# Side-chain swaps in a nanobody against a Sphingomonas toxin

The target was a RelE/ParE family toxin from a type II toxin-antitoxin system of an unclassified Sphingomonas.

Target sequence: MRLLWETKARNELRAILDYIGDRNVSAAARMEDAIFGTVEMVLRNPFMYRPGRVRGTREAVAHPNYVIVYKADDDTVTILAVLHARQRYP

Starting nanobody, numbered sequentially: QVQLQESGGGLVQAGGSLRLSCAASGTISSRFSMGWYRQAPGKEREFVATIYYRGLTDYADSVKGRFTISRDNAKNTVYLQMNSLKPEDTAVYYCAVGDLLDNEFKYWGQGTQVTVSS

Co-folded model of the target and the binder:
Amino acid sequence: MRLLWETKARNELRAILDYIGDRNVSAAARMEDAIFGTVEMVLRNPFMYRPGRVRGTREAVAHPNYVIVYKADDDTVTILAVLHARQRYP
Amino acid sequence: QVQLQESGGGLVQAGGSLRLSCAASGTISSRFSMGWYRQAPGKEREFVATIYYRGLTDYADSVKGRFTISRDNAKNTVYLQMNSLKPEDTAVYYCAVGDLLDNEFKYWGQGTQVTVSS
Repeated sequence: MRLLWETKARNELRAILDYIGDRNVSAAARMEDAIFGTVEMVLRNPFMYRPGRVRGTREAVAHPNYVIVYKADDDTVTILAVLHARQRYP
Repeated sequence: QVQLQESGGGLVQAGGSLRLSCAASGTISSRFSMGWYRQAPGKEREFVATIYYRGLTDYADSVKGRFTISRDNAKNTVYLQMNSLKPEDTAVYYCAVGDLLDNEFKYWGQGTQVTVSS
């Protein structure tokens, strides 16, 4: 299973980790671990997570405060967004 | 930066086994995967196996069922157990670390030679 990141999602993750890290480096490391741990679970079972708000997408809750939005086909998972749980989307 | 040191290569008879090790300098977080590639003379470097931080694995079809990748996160080390070796497994084996955000393997070891005689 191949993993891809849209540029927007990559930038969102970096911004989240920078924001947390400016305040608490250990909390940023734990958040990074939670997010990438969830990405690995998505790669393991890409079709087990709930449908997203946009057709063709799915959501995986990485942390009570953060959700990963992705799409998957037979051989590829594409990370579309990393959003704060209270953030509106689309 | 990540520095990688492979060990465990050598000469072995067909049907035999070898275990490769690759130690990474510094801590490898869950953002990174570790894996093995190989290159036989006159051929392109090919994927062998990868392992994610929490143990998800993937294998090339040519080695599935014969090779097992594992990792020890406390030691920042990845292993490749190679069983039922064939002459076609003869190659230089490279350890690699991939950054999941960049969709690329960016850090490579120097390689270790595996030679399987018939």

All structures and binding effects here are model predictions, not experimental findings.

## Asp29, Phe52, Leu53 and Ile100

The first variant put aspartate in place of Ser29, phenylalanine in place of Tyr52, leucine in place of Tyr53 and isoleucine in place of Leu100. On the target, Ser29 had hydrogen-bonded to Glu32, both tyrosines had met Glu40, and Leu100 had touched Leu3, Trp5 and Phe36.

Predicted affinity was far lower than for the starting design, the running best. No reliable pose emerged to single out a cause.

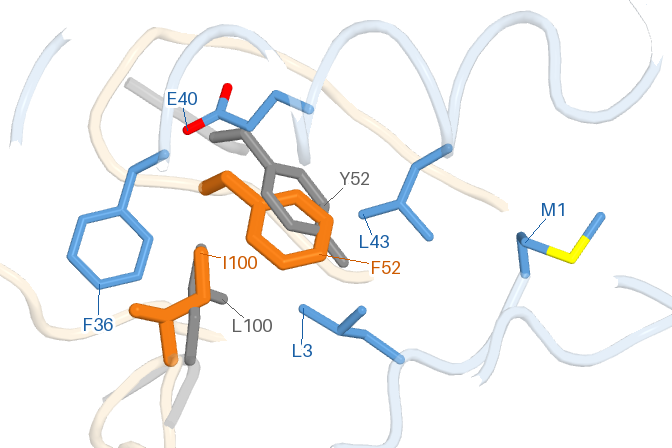
Binder Ile100 and Phe52 with target Leu3, Phe36, Glu40 and Leu43; old side chains are gray, new ones orange and target residues blue. These views use one predicted model apiece and draw its polar contacts as dashes; the text follows the consensus of the predictions, so the two can differ.

## Lys31, Ile56, Glu101 and Val103

Next came lysine in place of Arg31, isoleucine in place of Leu56, glutamate in place of Leu101 and valine in place of Asn103. Arg31 had lain against target Glu32 and Phe36, Leu56 against Glu40, Leu43 and Arg44, Leu101 among Trp5, Arg10, Leu13 and Phe36, and Asn103 against Leu4.

The computed binding verdict was much worse, with no dependable pose. Putting a charge into Leu101's largely greasy site may have contributed.

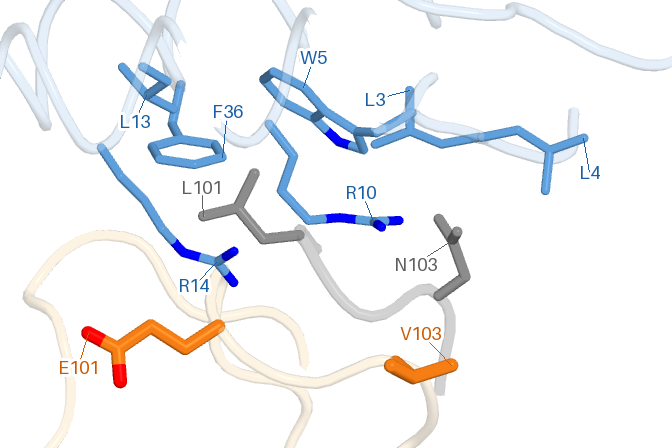
Glu101 and Val103 overlaid on the earlier pose, with target Leu4, Trp5, Leu13 and Phe36.

## Leu53, Tyr54, Lys56 and Gln101

This variant had leucine in place of Tyr53, tyrosine in place of Arg54, lysine in place of Leu56 and glutamine in place of Leu101. The first three, in CDR2, had made backbone hydrogen bonds to target Glu40, and Arg54 a salt bridge to Asp33. Leu101 had nestled against target Trp5.

Modelled target engagement was sharply reduced, and placement was uncertain. Losing a charge pair and two nonpolar side chains together was plausibly costly.

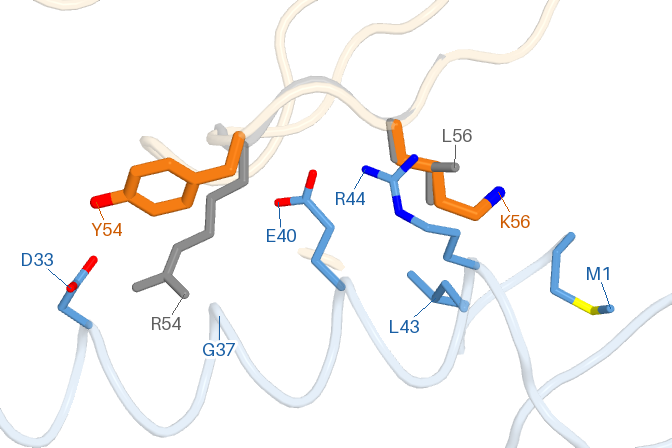
Tyr54 and Lys56 overlaid on the earlier pose, with target Asp33, Glu40, Leu43 and Arg44.

## Ile100

Isoleucine went in place of Leu100, a CDR3 residue that had rested on target Leu3 and Phe36 and made a backbone hydrogen bond to Trp5.

With this swap, the nanobody ended up a far weaker predicted binder. Isoleucine kept those contacts, but the binder's Ser29, Gly55 and Leu56 lost hydrogen bonds while Arg31 and Arg54 gained salt bridges. Branching nearer the backbone may have nudged the fit, though the contacts did not clearly explain the drop.

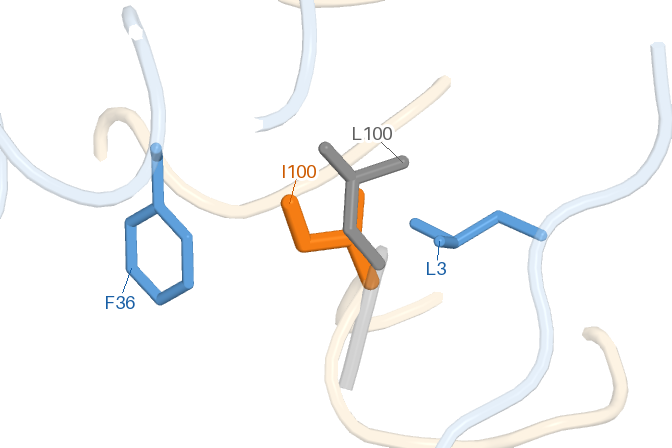
Ile100 with target Leu3 and Phe36.

## Phe31, Leu52, Arg53 and Ile56

The swaps were phenylalanine in place of Arg31, leucine in place of Tyr52, arginine in place of Tyr53 and isoleucine in place of Leu56. Arg31 had touched target Glu32 and Phe36, and the others had surrounded Glu40.

Predicted affinity fell far below the running best. Without a trustworthy pose, the cause remained open.

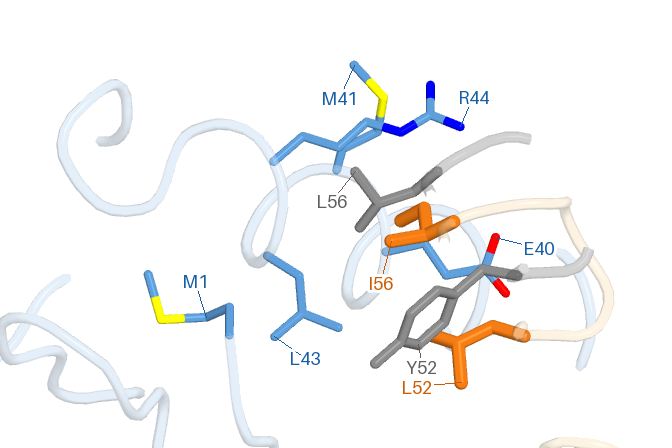
Ile56 and Leu52 with target Glu40, Leu43 and Arg44.

## Asp52, Arg53, Leu102 and Leu103

This variant carried aspartate in place of Tyr52, arginine in place of Tyr53, leucine in place of Asp102 and leucine in place of Asn103. The tyrosines had contacted target Glu40, Asp102 had paired with Arg14, and Asn103 had touched Leu4.

Computed binding worsened greatly, and no convincing pose formed. Repulsion between the new Asp52 and target Glu40 was one possible factor.

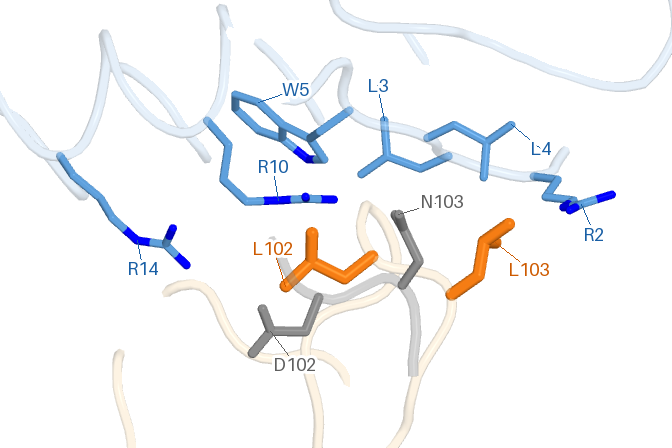
Leu102 and Leu103 overlaid on the earlier pose, with target Leu4, Arg10 and Arg14.

## Asp29

Aspartate went in place of Ser29, the CDR1 residue that had hydrogen-bonded to target Glu32.

Modelled engagement dropped steeply. The aspartate sat close to that glutamate, and the binder's Ser30 and Gly55 lost hydrogen bonds. Repulsion between the two acids probably outweighed the bonds gained elsewhere.

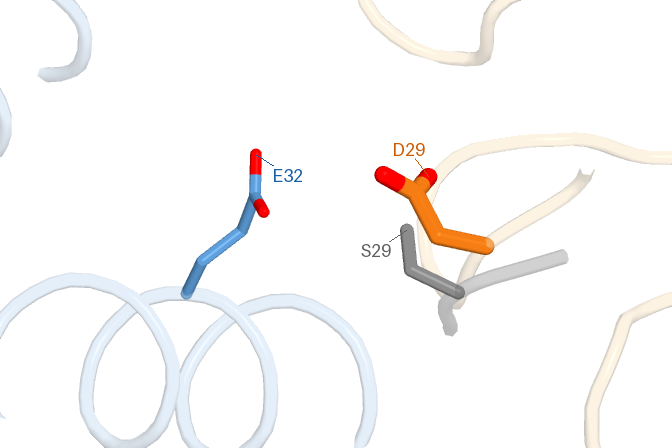
Asp29 with target Glu32.

## Pro29, Gln31, Phe56 and Trp100

Here proline stood in place of Ser29, glutamine in place of Arg31, phenylalanine in place of Leu56 and tryptophan in place of Leu100. Ser29 and Arg31 had contacted target Glu32, Leu56 had touched Leu43, and Leu100 had touched Phe36.

The result was a much weaker predicted binder with no settled pose. Two bulky rings and a rigid proline may have strained the fit.

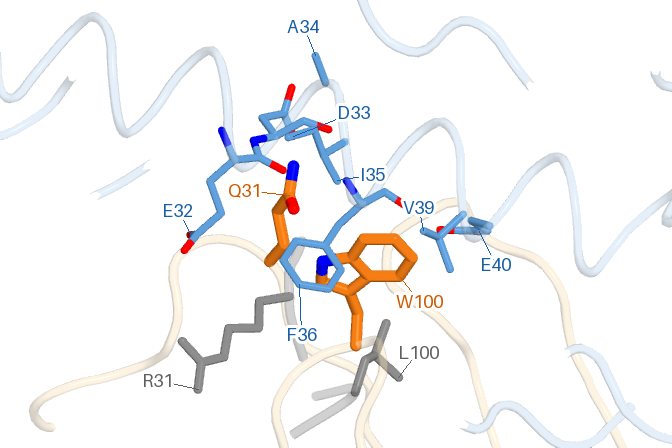
Trp100 and Gln31 overlaid on the earlier pose, with target Glu32, Phe36 and Val39.

## Leu52

Leucine went in place of Tyr52, whose ring had leaned on target Glu40 and Leu43.

Predicted affinity was higher, and this variant became the running best. Leucine retained only the Glu40 contact, and the binder's Ser29 and Arg54 each lost a hydrogen bond. The contacts did not explain the gain, although a smaller side chain might have let CDR2 settle more comfortably.

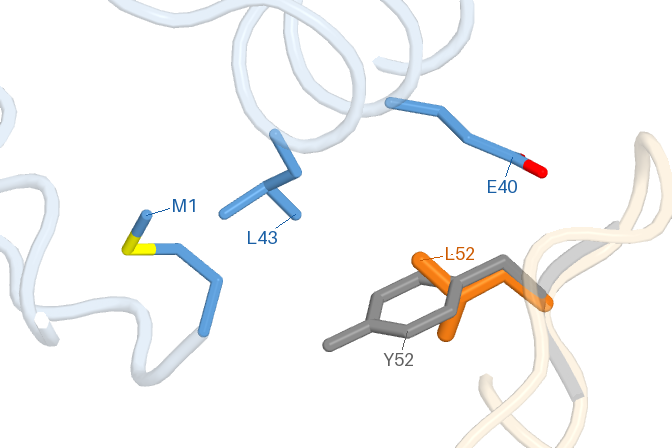
Leu52 with target Met1, Glu40 and Leu43.

## Thr29

Threonine went in place of Ser29, which by now only grazed target Glu32.

The computed verdict was essentially steady, and the running best kept its serine. Threonine also just brushed Glu32, suggesting that either small, neutral side chain suited this edge.

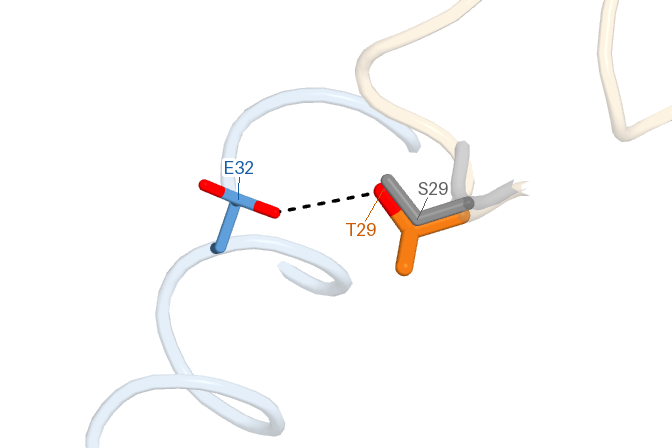
Thr29 with target Glu32.

## Asn55, Phe56, Asn102 and Asp103

The swaps were asparagine in place of Gly55, phenylalanine in place of Leu56, asparagine in place of Asp102 and aspartate in place of Asn103. The first two had bonded to target Glu40 through their backbones, Asp102 had skimmed Arg10, and Asn103 had bonded to Leu3's backbone.

Modelled engagement was greatly reduced, with no reliable pose. Added bulk may have crowded CDR2.

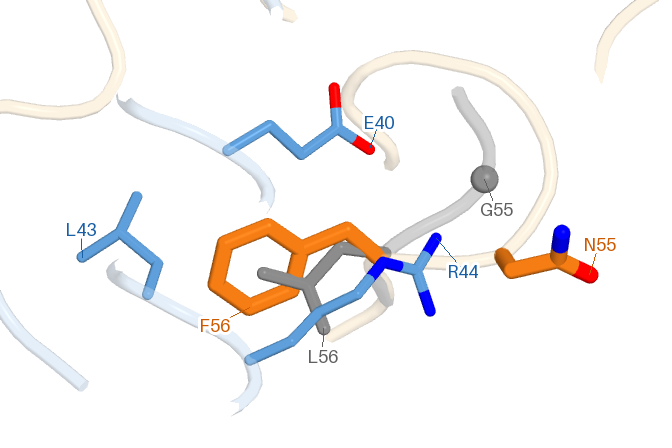
Phe56 and Asn55 overlaid on the earlier pose, with target Glu40, Leu43 and Arg44.

## Asn30, Tyr54, Asn55 and Trp101

This variant had asparagine in place of Ser30, tyrosine in place of Arg54, asparagine in place of Gly55 and tryptophan in place of Leu101. Ser30 and Arg54 had held target Asp33, Gly55 had bonded to Glu40, and Leu101 had sat between Trp5 and Phe36.

It ended up a far weaker predicted binder and could not be placed confidently. Changing both partners of target Asp33 may have contributed.

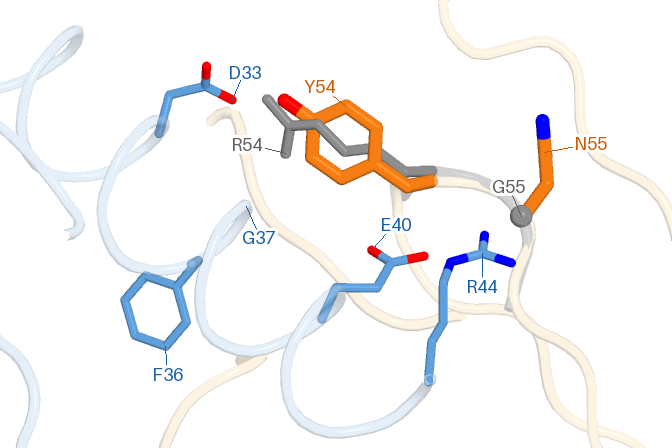
Tyr54 and Asn55 overlaid on the earlier pose, with target Asp33, Gly37 and Glu40.

## Asn54

Asparagine went in place of Arg54, which had formed a salt bridge with target Asp33, lain across Gly37 and Glu40, and made backbone hydrogen bonds to Glu40 and Arg44.

Predicted affinity was far lower, and this swap alone left no credible pose. Short, neutral asparagine presumably lacked the reach and charge needed along this acidic helix.

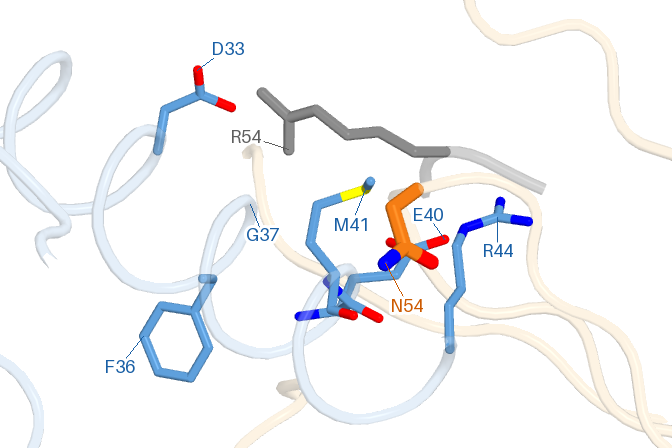
Asn54 overlaid on the earlier pose, with target Asp33, Gly37, Glu40 and Arg44.

## Leu30, Tyr56, Met100 and Asp101

Next came leucine in place of Ser30, tyrosine in place of Leu56, methionine in place of Leu100 and aspartate in place of Leu101. Ser30 had bonded to target Asp33, Leu56 had touched Glu40, Leu43 and Arg44, and both CDR3 leucines had met Trp5 and Phe36.

The computed verdict was much worse, and the pose shifted. Leu30 made no lasting contact, Tyr56 reached target Met1, and Met100 moved against Trp5, Arg10 and Phe36. Asp101 kept only Phe36, probably suiting that greasy site poorly.

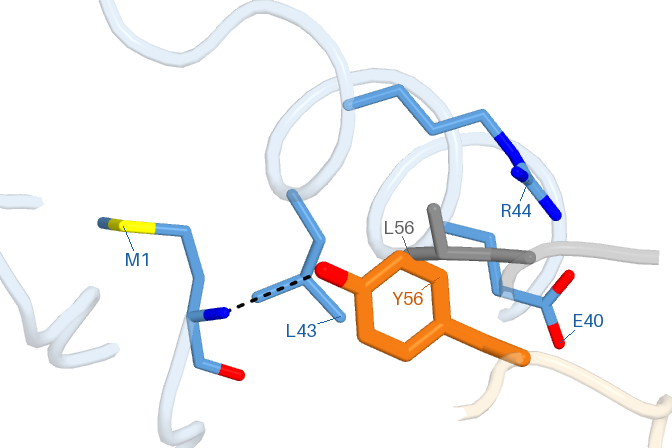
Tyr56 with target Met1, Glu40, Leu43 and Arg44.

## Thr29, Phe53, Lys98 and Leu102

This variant put threonine in place of Ser29, phenylalanine in place of Tyr53, lysine in place of Gly98 and leucine in place of Asp102. Ser29 had grazed target Glu32, Tyr53's backbone had bonded to Glu40, Gly98 had made no lasting contact, and Asp102 had skimmed Arg10.

Modelled engagement improved, and all four swaps joined Leu52 in the new running best. Thr29, Phe53 and Lys98 behaved like their predecessors, while Leu102 settled against target Arg10 and Leu100 lost its packing on Leu3 and Phe36. Leucine may have suited arginine's hydrocarbon stem, but no single swap could be credited.

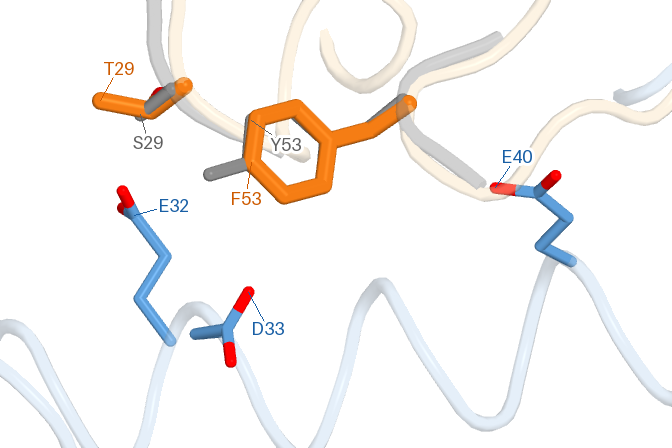
Phe53 and Thr29 with target Glu32, Asp33 and Glu40.

## Gly31, Tyr54, Ile100 and Tyr101

The swaps were glycine in place of Arg31, tyrosine in place of Arg54, isoleucine in place of Leu100 and tyrosine in place of Leu101. The arginines had paired with target Glu32 and Asp33, and both leucines had contacted Trp5.

The nanobody became a much weaker predicted binder, in a different pose. Gly31 lost contact, and Tyr54 moved toward target Leu17 and Asp18. Removing both salt bridges probably released the original orientation.

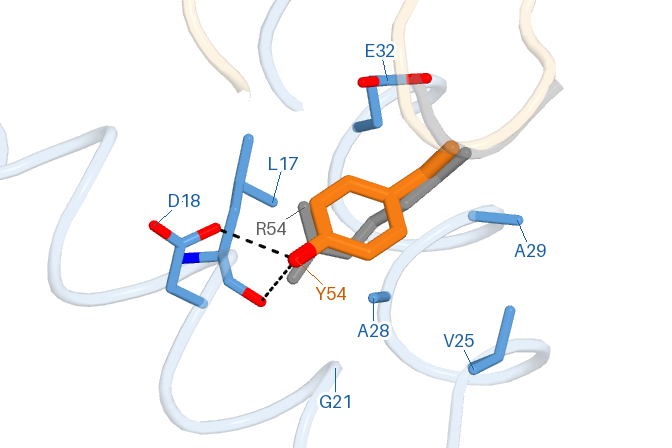
Tyr54 with target Leu17, Asp18 and Glu32, the old binder overlaid on the new pose.

## Gly30, Phe31, Arg53 and Ala101

Here glycine stood in place of Ser30, phenylalanine in place of Arg31, arginine in place of Phe53 and alanine in place of Leu101. Ser30 had bonded to target Asp33, Arg31 to Glu32 and Phe53 to Glu40, while Leu101 had packed among Trp5, Arg10, Leu13 and Phe36.

Predicted affinity was far lower. Phe31 reached target Leu3, Trp5, Phe36 and Val39, and Arg53 paired with Asp33, but Gly30 lost its bond and Ala101 touched only Trp5. The new contacts apparently could not repay the losses.

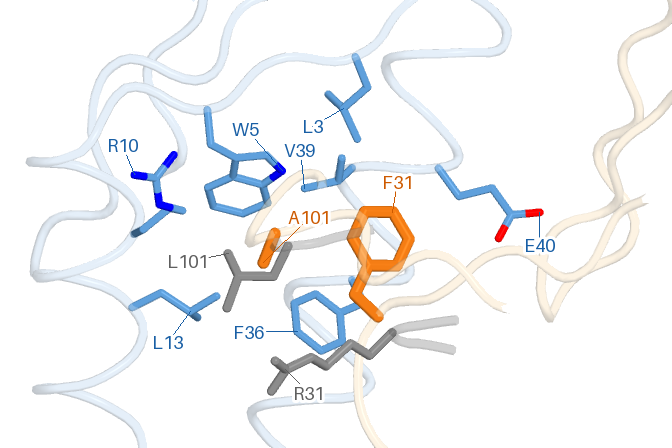
Phe31 and Ala101 with target Leu3, Trp5, Phe36 and Val39.

## Tyr30, Trp31, Gln56 and Glu101

This variant had tyrosine in place of Ser30, tryptophan in place of Arg31, glutamine in place of Leu56 and glutamate in place of Leu101. The CDR1 pair had held target Asp33 and Glu32, and the leucines had covered Leu43 and Leu13, respectively.

Computed binding worsened sharply, leaving no dependable pose. Bulky rings at polar sites and polar groups at greasy ones were both plausible causes.

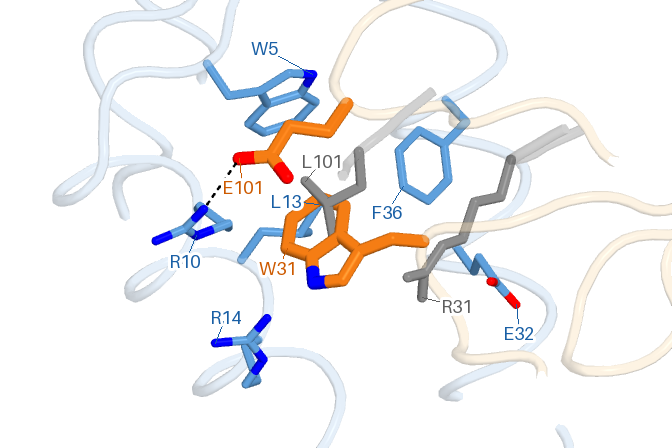
Glu101 and Trp31 with target Trp5, Leu13, Glu32 and Phe36.

## Val55

Valine went in place of Gly55, whose backbone had hydrogen-bonded to target Glu40.

Modelled engagement was greatly reduced. Valine lost that bond and only brushed target Glu40 and Arg44. The loop likely needed a backbone shape that glycine adopts easily and branched valine resists.

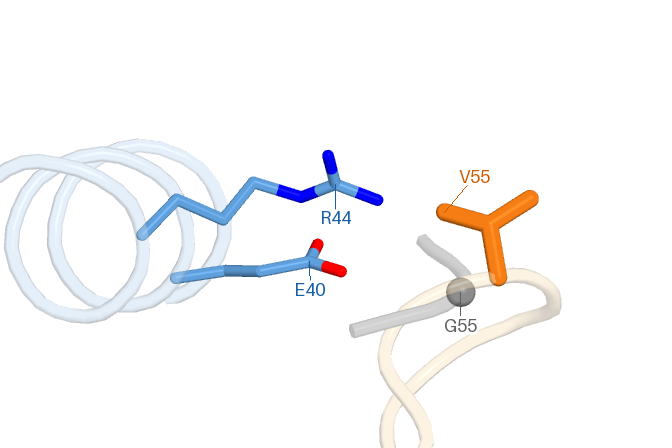
Val55 with target Glu40 and Arg44.

## What the target favors

The overall best design carried Thr29, Leu52, Phe53, Lys98 and Leu102. It was predicted to bind far better than the start, with a confidently modelled interface.

Final sequence: QVQLQESGGGLVQAGGSLRLSCAASGTITSRFSMGWYRQAPGKEREFVATILFRGLTDYADSVKGRFTISRDNAKNTVYLQMNSLKPEDTAVYYCAVKDLLLNEFKYWGQGTQVTVSS

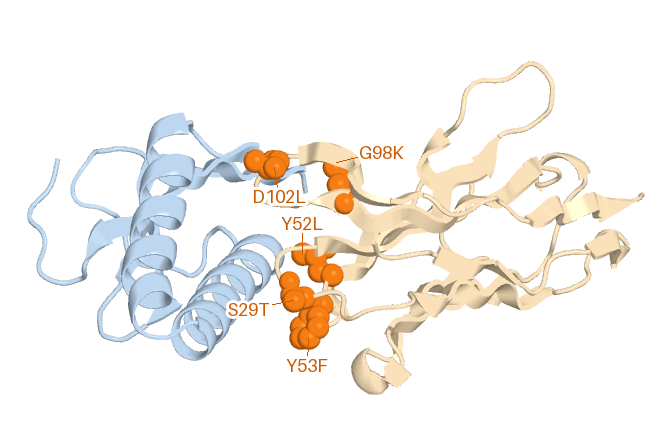
The final complex, with the target pale blue, the binder pale orange and changed side chains as orange spheres.

The predictions favored a binder that met the target's acidic helix with Arg31 at Glu32, Ser30 and Arg54 at Asp33, and the backbone of positions 53 to 56 at Glu40. Single swaps supported long, positive arginine at 54, flexible glycine at 55, leucine over tyrosine at 52 and leucine over isoleucine at 100.

The preferred design also placed nonpolar Leu56 against target Leu43, Leu101 among Trp5, Leu13 and Phe36, and Leu102 on Arg10. These positions, like 30 and 31, were only changed in groups, so their needs were less certain.

The predictions argued against an acid at binder position 29, a short neutral residue at 54, early branching at 55 or 100 and, more tentatively, replacing Leu101 with anything polar, tiny or bulky.